# Side-chain chemistry at a nanobody interface with very short patch repair endonuclease

A surface that mixes charged helices with nonpolar side chains and strand backbone poses a chemical problem: a binder must cover the nonpolar parts while replacing the hydrogen bonds that the polar parts make with water. The site studied here, on the very short patch repair endonuclease from Bacilli, was such a surface, and the binder was a nanobody (VHH).

Target sequence: MLDVMTEEQRRKNMRAIKSVSKLESIVTKVLWKEGFRFRRNSKKLEGKPDISIKKYKVVIFIDSCFFHRCPLHGNIPKTNHEFWKKKLERNQERDKEVNQYYERLNWNILRIWEHDVKNDIEDVVRAISTFIKESKVN

Starting nanobody: EVQLVESGGGLVQAGGSLRLSCVASGITISKRNMAWYRQPPGNERDWVATIFRRGGVYADSVKGRFTVSRDNAKNTLYLQMNSLEPEDTATYYCWDFLSLIWGQGTLVTVSS

In silico complex, binder last:
């Protein structure tokens, strides 16, 4: 069954997508400048990771606080509550399924919250850089 | 069922040390990237440190003073906190990135 969004729901959805997409671009530009090479927004890999390096079995997700219901900012909107509750709960379940998929295949998976990028992009870049370097040792 | 239980918090004077523990069940921490976060009173949670398989990455505010480690045999994540400052007062939480589970938290109060 397809969920049909109202215009108001569509606008909120698009603002959240634009916010996280901007932060992803900043993170990936810094990583690229530091010499890391990777694929962005792979459509072929499970869960469509934001960053991937197939040679080292690396996938990295930068998760919207809104869409993935982070513990700090993942409040369900009062307006259109039933719609958002259903959508956000389904996203969380899908995240668990994606995580399990990569775990069973022994891939190196990392998830980064949007709010961590906003708080200190340098810390996030260091975390991702360290993660990739450690993944190459296997 | 994944469960994370923090302990080791308490009252300590500035300049002192504490070691926090996070005992995990339902996951094998040796195969996980784990983190510590903290929530100062009346504020949002801030990232403190992440431990990968071999090393850790730290927030600038705690670098050089805090060390994250794990004991795989006990399935336990540690946060060693040295040279504590009043600004370190917070409830500390461990976090497993893949199960998306927070622990209950353990309160650290640093008095001047």
């Amino acid at each position: 069954m397809l969920d049909v969004m109202t215009e108001e729901q569509r606008r909120k959805n698009m603002r959240a997508i634009k916010s996280v997409s901007k932060l992803e671009s900043i993170v990936t530009k810094v990583l690229w400048k530091e010499g890391f090479r990777f694929r962005r927004n792979s459509k072929k890999l499970e869960g469509k990771p934001d960053i991937s390096i197939k040679k080292y079995k690396v996938v990295i997700f930068i998760d919207s606080c809104f869409f993935h219901r982070c513990p700090l900012h993942g409040n369900i909107p009062k307006t259109n509550h039933e719609f958002w509750k259903k959508k956000l709960e389904r996203n969380q379940e899908r995240d668990k399924e994606v995580n399990q998929y990569y775990e069973r295949l022994n891939w190196n998976i990392l998830r980064i919250w949007e709010h961590d990028v906003k708080n200190d992009i340098e810390d996030v870049v260091r975390a991702i850089s360290t993660f990739i370097k450690e993944s190459k040792v296997n | 069922e994944v469960q994370l239980v923090e302990s080791g918090g308490g009252l300590v004077q500035a300049g002192g040390s504490l070691r926090l523990s996070c005992v995990a069940s339902g996951i094998t921490i040796s195969k996980r990237n784990m983190a510590w976060y903290r929530q100062p009173p009346g504020n949002e949670r801030d990232w403190v440190a992440t431990i990968f398989r071999r090393g850790g990455v730290y927030a600038d505010s705690v670098k050089g003073r805090f060390t994250v480690s794990r004991d795989n045999a006990k399935n336990t994540l540690y946060l060693q906190m040295n040279s504590l400052e009043p600004e370190d007062t917070a409830t500390y939480y461990c976090w497993d990135f893949l199960s998306l589970i927070w622990g209950q938290g353990t309160l650290v109060t640093v008095s001047s």

All structures and binding outcomes came from computation, and none was measured. Residues are numbered sequentially along each chain, not by an antibody convention. Each step made one substitution in the nanobody and was compared with the best design so far.

## 1. L100F

L100F, in CDR3, left the binder about equally potent by prediction. The leucine had only grazed target D95, whereas phenylalanine lay against D95, R111 and W113. The added contact brought no evident benefit, and leucine was retained.

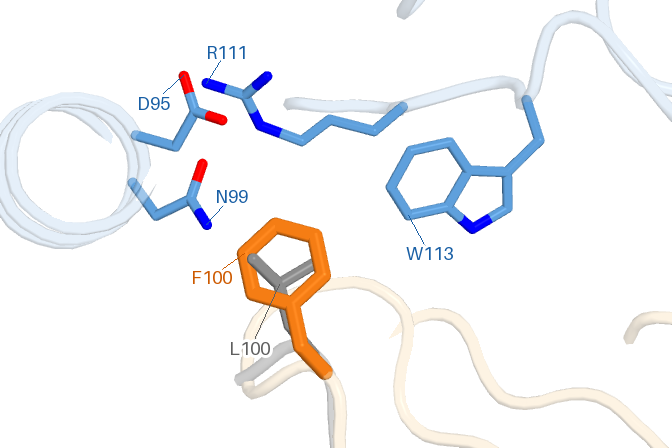
L100F beside target D95, N99, R111 and W113, with the old side chain in gray, the new one in orange and target residues in blue. The close-ups each come from a single predicted structure, whose polar contacts are dashed; only those that persist from model to model count as bonds in the text.

## 2. N33Q

In the models, N33Q made the binder stickier toward the target. The CDR1 asparagine had hydrogen-bonded to the backbone of target I109. Glutamine bonded instead to the backbone of R111 and rested against L110. Its extra methylene probably let the amide reach a better partner on the strand while adding nonpolar contact. N33Q was carried forward.

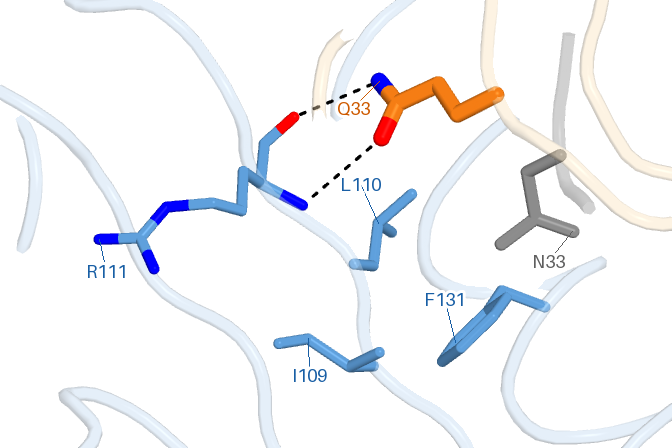
N33Q with target I109, L110, R111 and F131.

## 3. F97H

F97H, applied to this binder, yielded equivalent predicted binding. Both rings at this CDR3 position lay against target W113, and histidine also touched R111. Elsewhere, binder F52 reached target I112 and binder K63 formed a salt bridge with target D120. Either ring seemed to serve, and phenylalanine stayed.

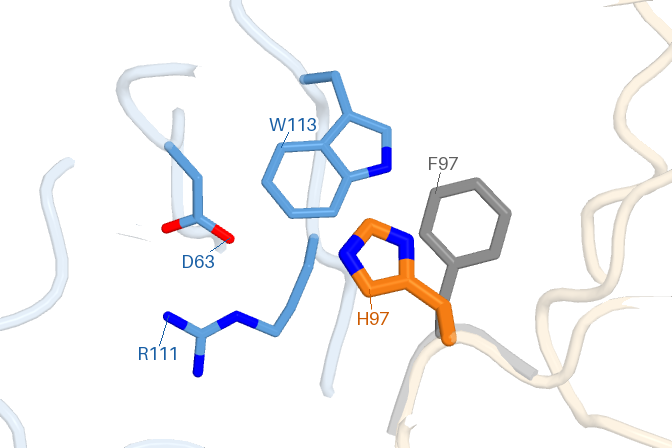
F97H with target D63, R111 and W113.

## 4. Q33D

When Q33D was introduced, predicted binding became far looser. No reliable pose emerged, so nothing could be said about the new contacts. Aspartate is shorter than glutamine, is charged and lacks a side-chain hydrogen-bond donor, which plausibly made it a poor partner for target L110 and the R111 backbone. The substitution was discarded.

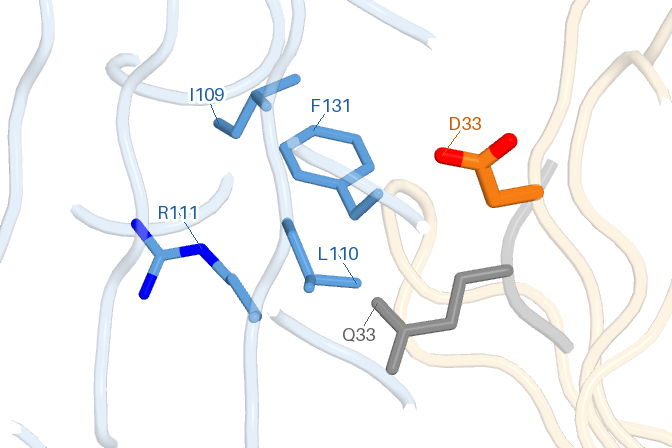
Q33D with target I109, L110, R111 and F131.

## 5. F52W

F52W, in CDR2, left predicted potency essentially unchanged. Phenylalanine had covered target L110 and A127, and tryptophan extended that coverage to I112. This nonpolar patch apparently accepted a larger ring without rewarding it, and phenylalanine was kept.

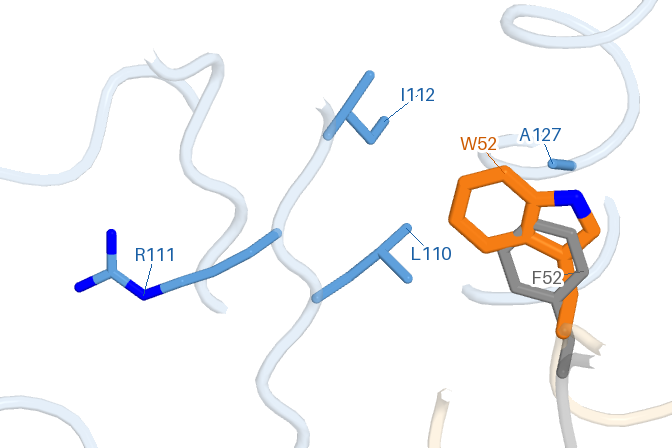
F52W with target L110, R111, I112 and A127.

## 6. L98A

L98A made the modelled binder less sticky. The CDR3 leucine had pressed against target N99, E103, I109 and R111 and formed a backbone hydrogen bond with N99. Alanine merely brushed K96, N99 and E103, although binder F97 took up a backbone bond to N99. A methyl group was probably too small to fill the space between helix and strand, and leucine remained.

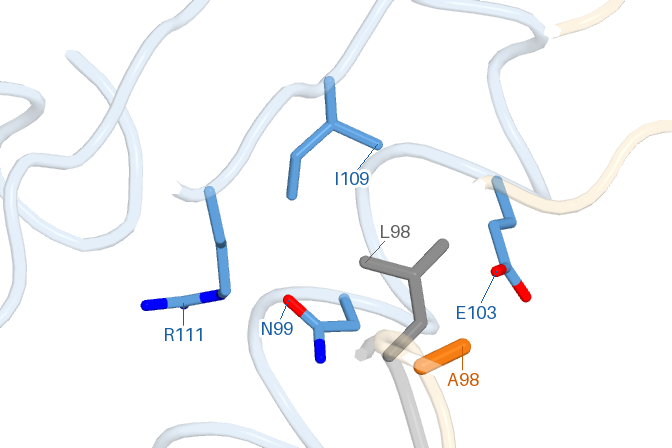
L98A with target N99, E103, I109 and R111.

## 7. R54Q

R54Q yielded a binder computed to match the best design so far. The CDR2 arginine had formed a salt bridge with target E134, and glutamine replaced it with a hydrogen bond and close contact. The positive charge therefore seemed dispensable, but with nothing gained, R54Q was not adopted.

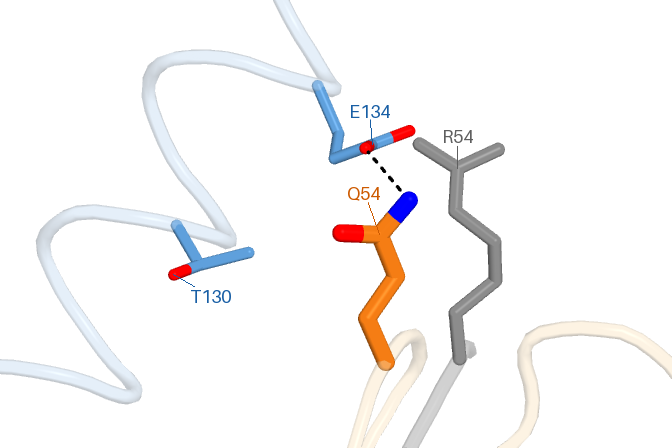
R54Q with target T130 and E134.

## 8. G55L

With G55L introduced, predicted binding became far tighter. The CDR2 glycine had made no lasting contact, whereas leucine settled against target R126 and A127, and binder F52 also reached target I112. Leucine probably buried unused helix surface, where alanine and the aliphatic stem of arginine can both offer nonpolar contact. G55L joined N33Q in the best design so far.

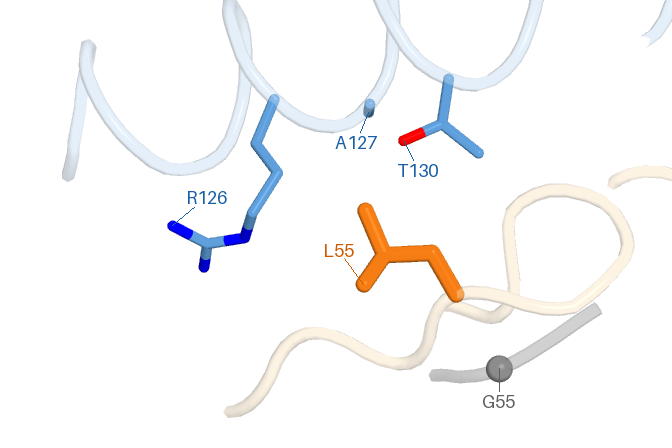
G55L with target R126, A127 and T130.

## 9. R54S

R54S was predicted to render the binder more potent. Arginine had lain against target E134 in a salt bridge; serine made hydrogen bonds to the same residue, including one through backbone. Binder L55 also reached target T130, and binder K31 bonded to the backbone of target N138. Since the longer glutamine had brought no gain, albeit before G55L, serine's small size may have let the loop sit closer. R54S was carried forward.

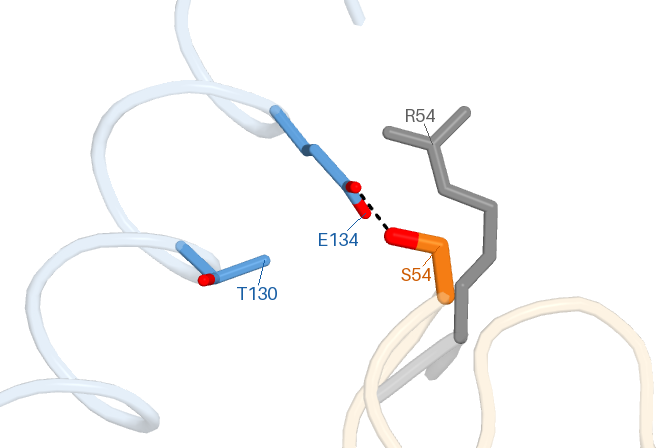
R54S with target T130 and E134.

## 10. L98M

L98M left the modelled binder no more or less sticky. Methionine kept leucine's backbone hydrogen bond to target N99 and its contacts with N99, E103 and I109, and also touched R111. Binder K31 lost its bond to target N138 at no apparent cost. A nonpolar chain of similar bulk seemed sufficient, and leucine was retained.

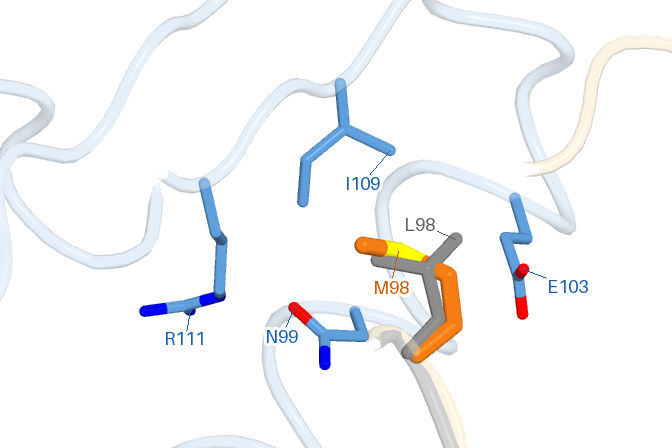
L98M with target N99, E103, I109 and R111.

## 11. V57I

Applied to CDR2, V57I yielded about the same predicted affinity. Valine and isoleucine both leaned on target D123, so the extra carbon found no new partner. The bond from binder K31 to target N138 again disappeared, suggesting that it contributed little. Valine stayed.

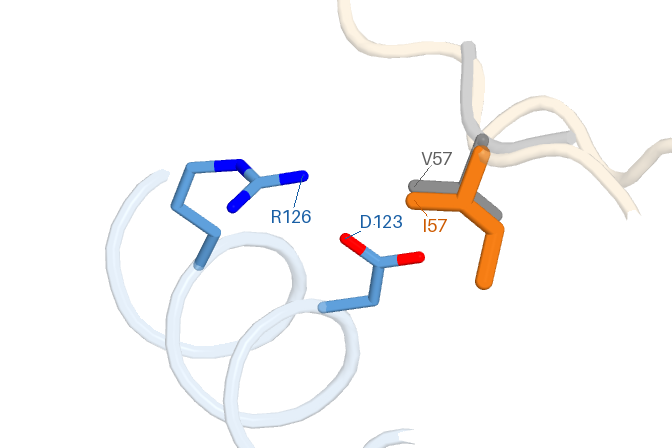
V57I with target D123 and R126.

## 12. L55Y

Introducing L55Y loosened predicted binding. Tyrosine kept leucine's contacts with target R126, A127 and T130, touched D123, and hydrogen-bonded to D123 and R126. Binder W47 gained contact with target L72, and binder R53 with target N108 and S135. However, the backbone bond between binder S54 and target E134 was lost, as was the K31 bond. The bulky ring may have shifted the loop, outweighing the new contacts, and leucine was kept.

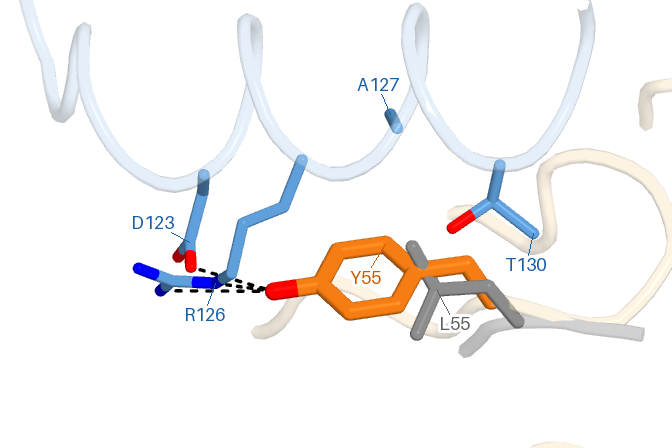
L55Y with target D123, R126, A127 and T130.

## 13. R53I

R53I was predicted to render the binder less potent. The CDR2 arginine had hydrogen-bonded to target N108 while lying against F131. Isoleucine kept F131 and touched E134 but lost the N108 bond, while binder K31 exchanged its bond to the target N138 backbone for another to that residue. The position probably needed both a nonpolar stem and a polar tip, and arginine remained.

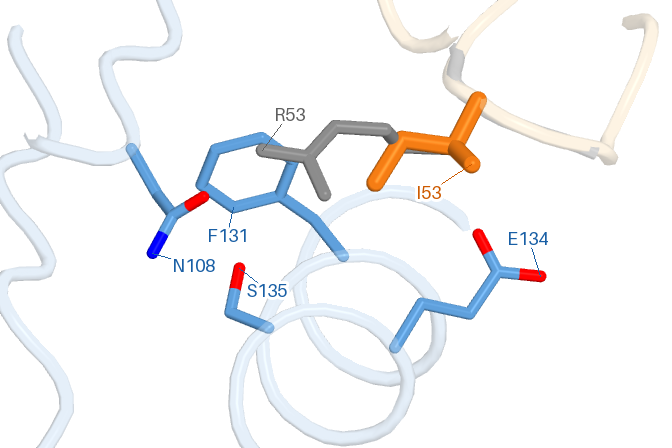
R53I with target N108, F131, E134 and S135.

## 14. L98N

In the models, L98N made the binder less sticky. Asparagine preserved the backbone bond and contact with target N99, and binder F97 gained a backbone bond there too, but leucine's contacts with E103 and I109 vanished. Together with alanine and methionine, this suggested that nonpolar bulk mattered more here than additional hydrogen bonding. L98N was discarded.

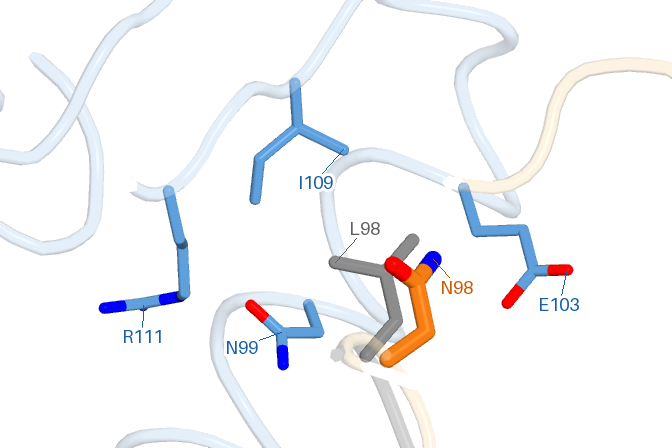
L98N with target N99, E103, I109 and R111.

## 15. Q33Y

Q33Y, applied to this binder, yielded far looser predicted binding. Tyrosine still touched target L110 but lost glutamine's bond to the R111 backbone. Also lost were the backbone bond from binder S54 to target E134, the K31 bond and the contact of binder L100 with target Q92. The rigid ring probably could not satisfy the strand backbone and disturbed the wider interface. Glutamine was retained.

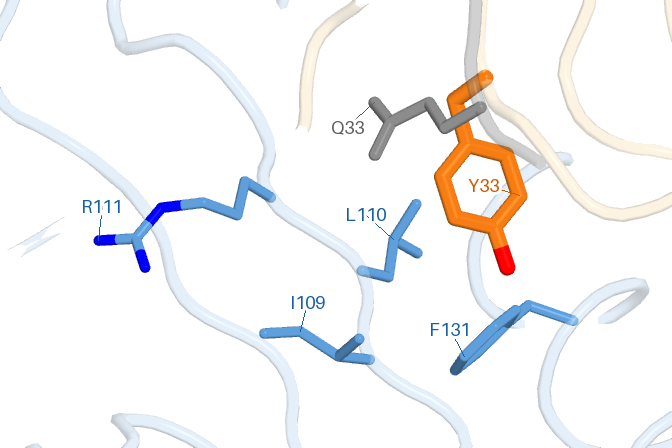
Q33Y with target I109, L110, R111 and F131.

## The final design and the preferences of the site

The best design overall was N33Q+R54S+G55L. It had a confidently modelled interface and was predicted to bind far better than the starting nanobody.

Final sequence: EVQLVESGGGLVQAGGSLRLSCVASGITISKRQMAWYRQPPGNERDWVATIFRSLGVYADSVKGRFTVSRDNAKNTLYLQMNSLEPEDTATYYCWDFLSLIWGQGTLVTVSS

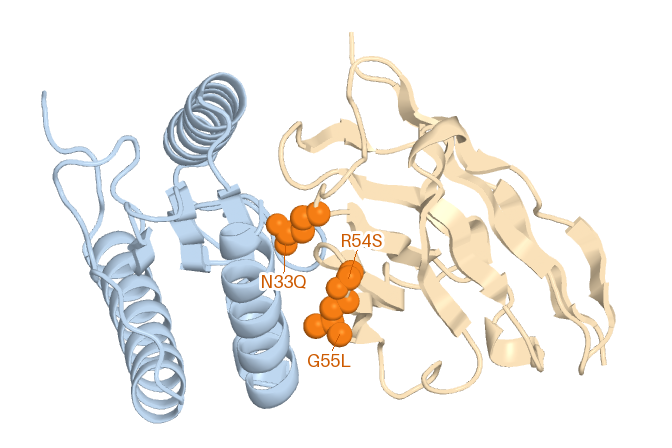
The whole final complex, with the target in pale blue, the binder in pale orange and the side chains that differ from the start as orange spheres.

The predictions favored a neutral amide of glutamine's length at binder position 33, meeting target L110 and the R111 backbone. At binder position 98 they favored leucine or methionine, spanning target N99, E103 and I109. In CDR2 they favored arginine at 53 for target N108 and F131, a small polar serine at 54 for E134, and leucine at 55 for R126, A127 and T130.

Binder positions 52, 57, 97 and 100 tolerated the conservative alternatives tried, without predicted gain. The final model also held salt bridges from binder R32 to target E103 and from binder K63 to target D120 and D123, with binder Y37, R45, W95 and W102 around the target P71–L72 loop, although none of these positions was varied.

The predictions argued most strongly against aspartate or tyrosine at binder position 33, and also against alanine or asparagine at 98, isoleucine at 53, and glycine or tyrosine in place of leucine at 55. Overall, they favored side chains matched in length and polarity to the local surface over those that simply touched more of it.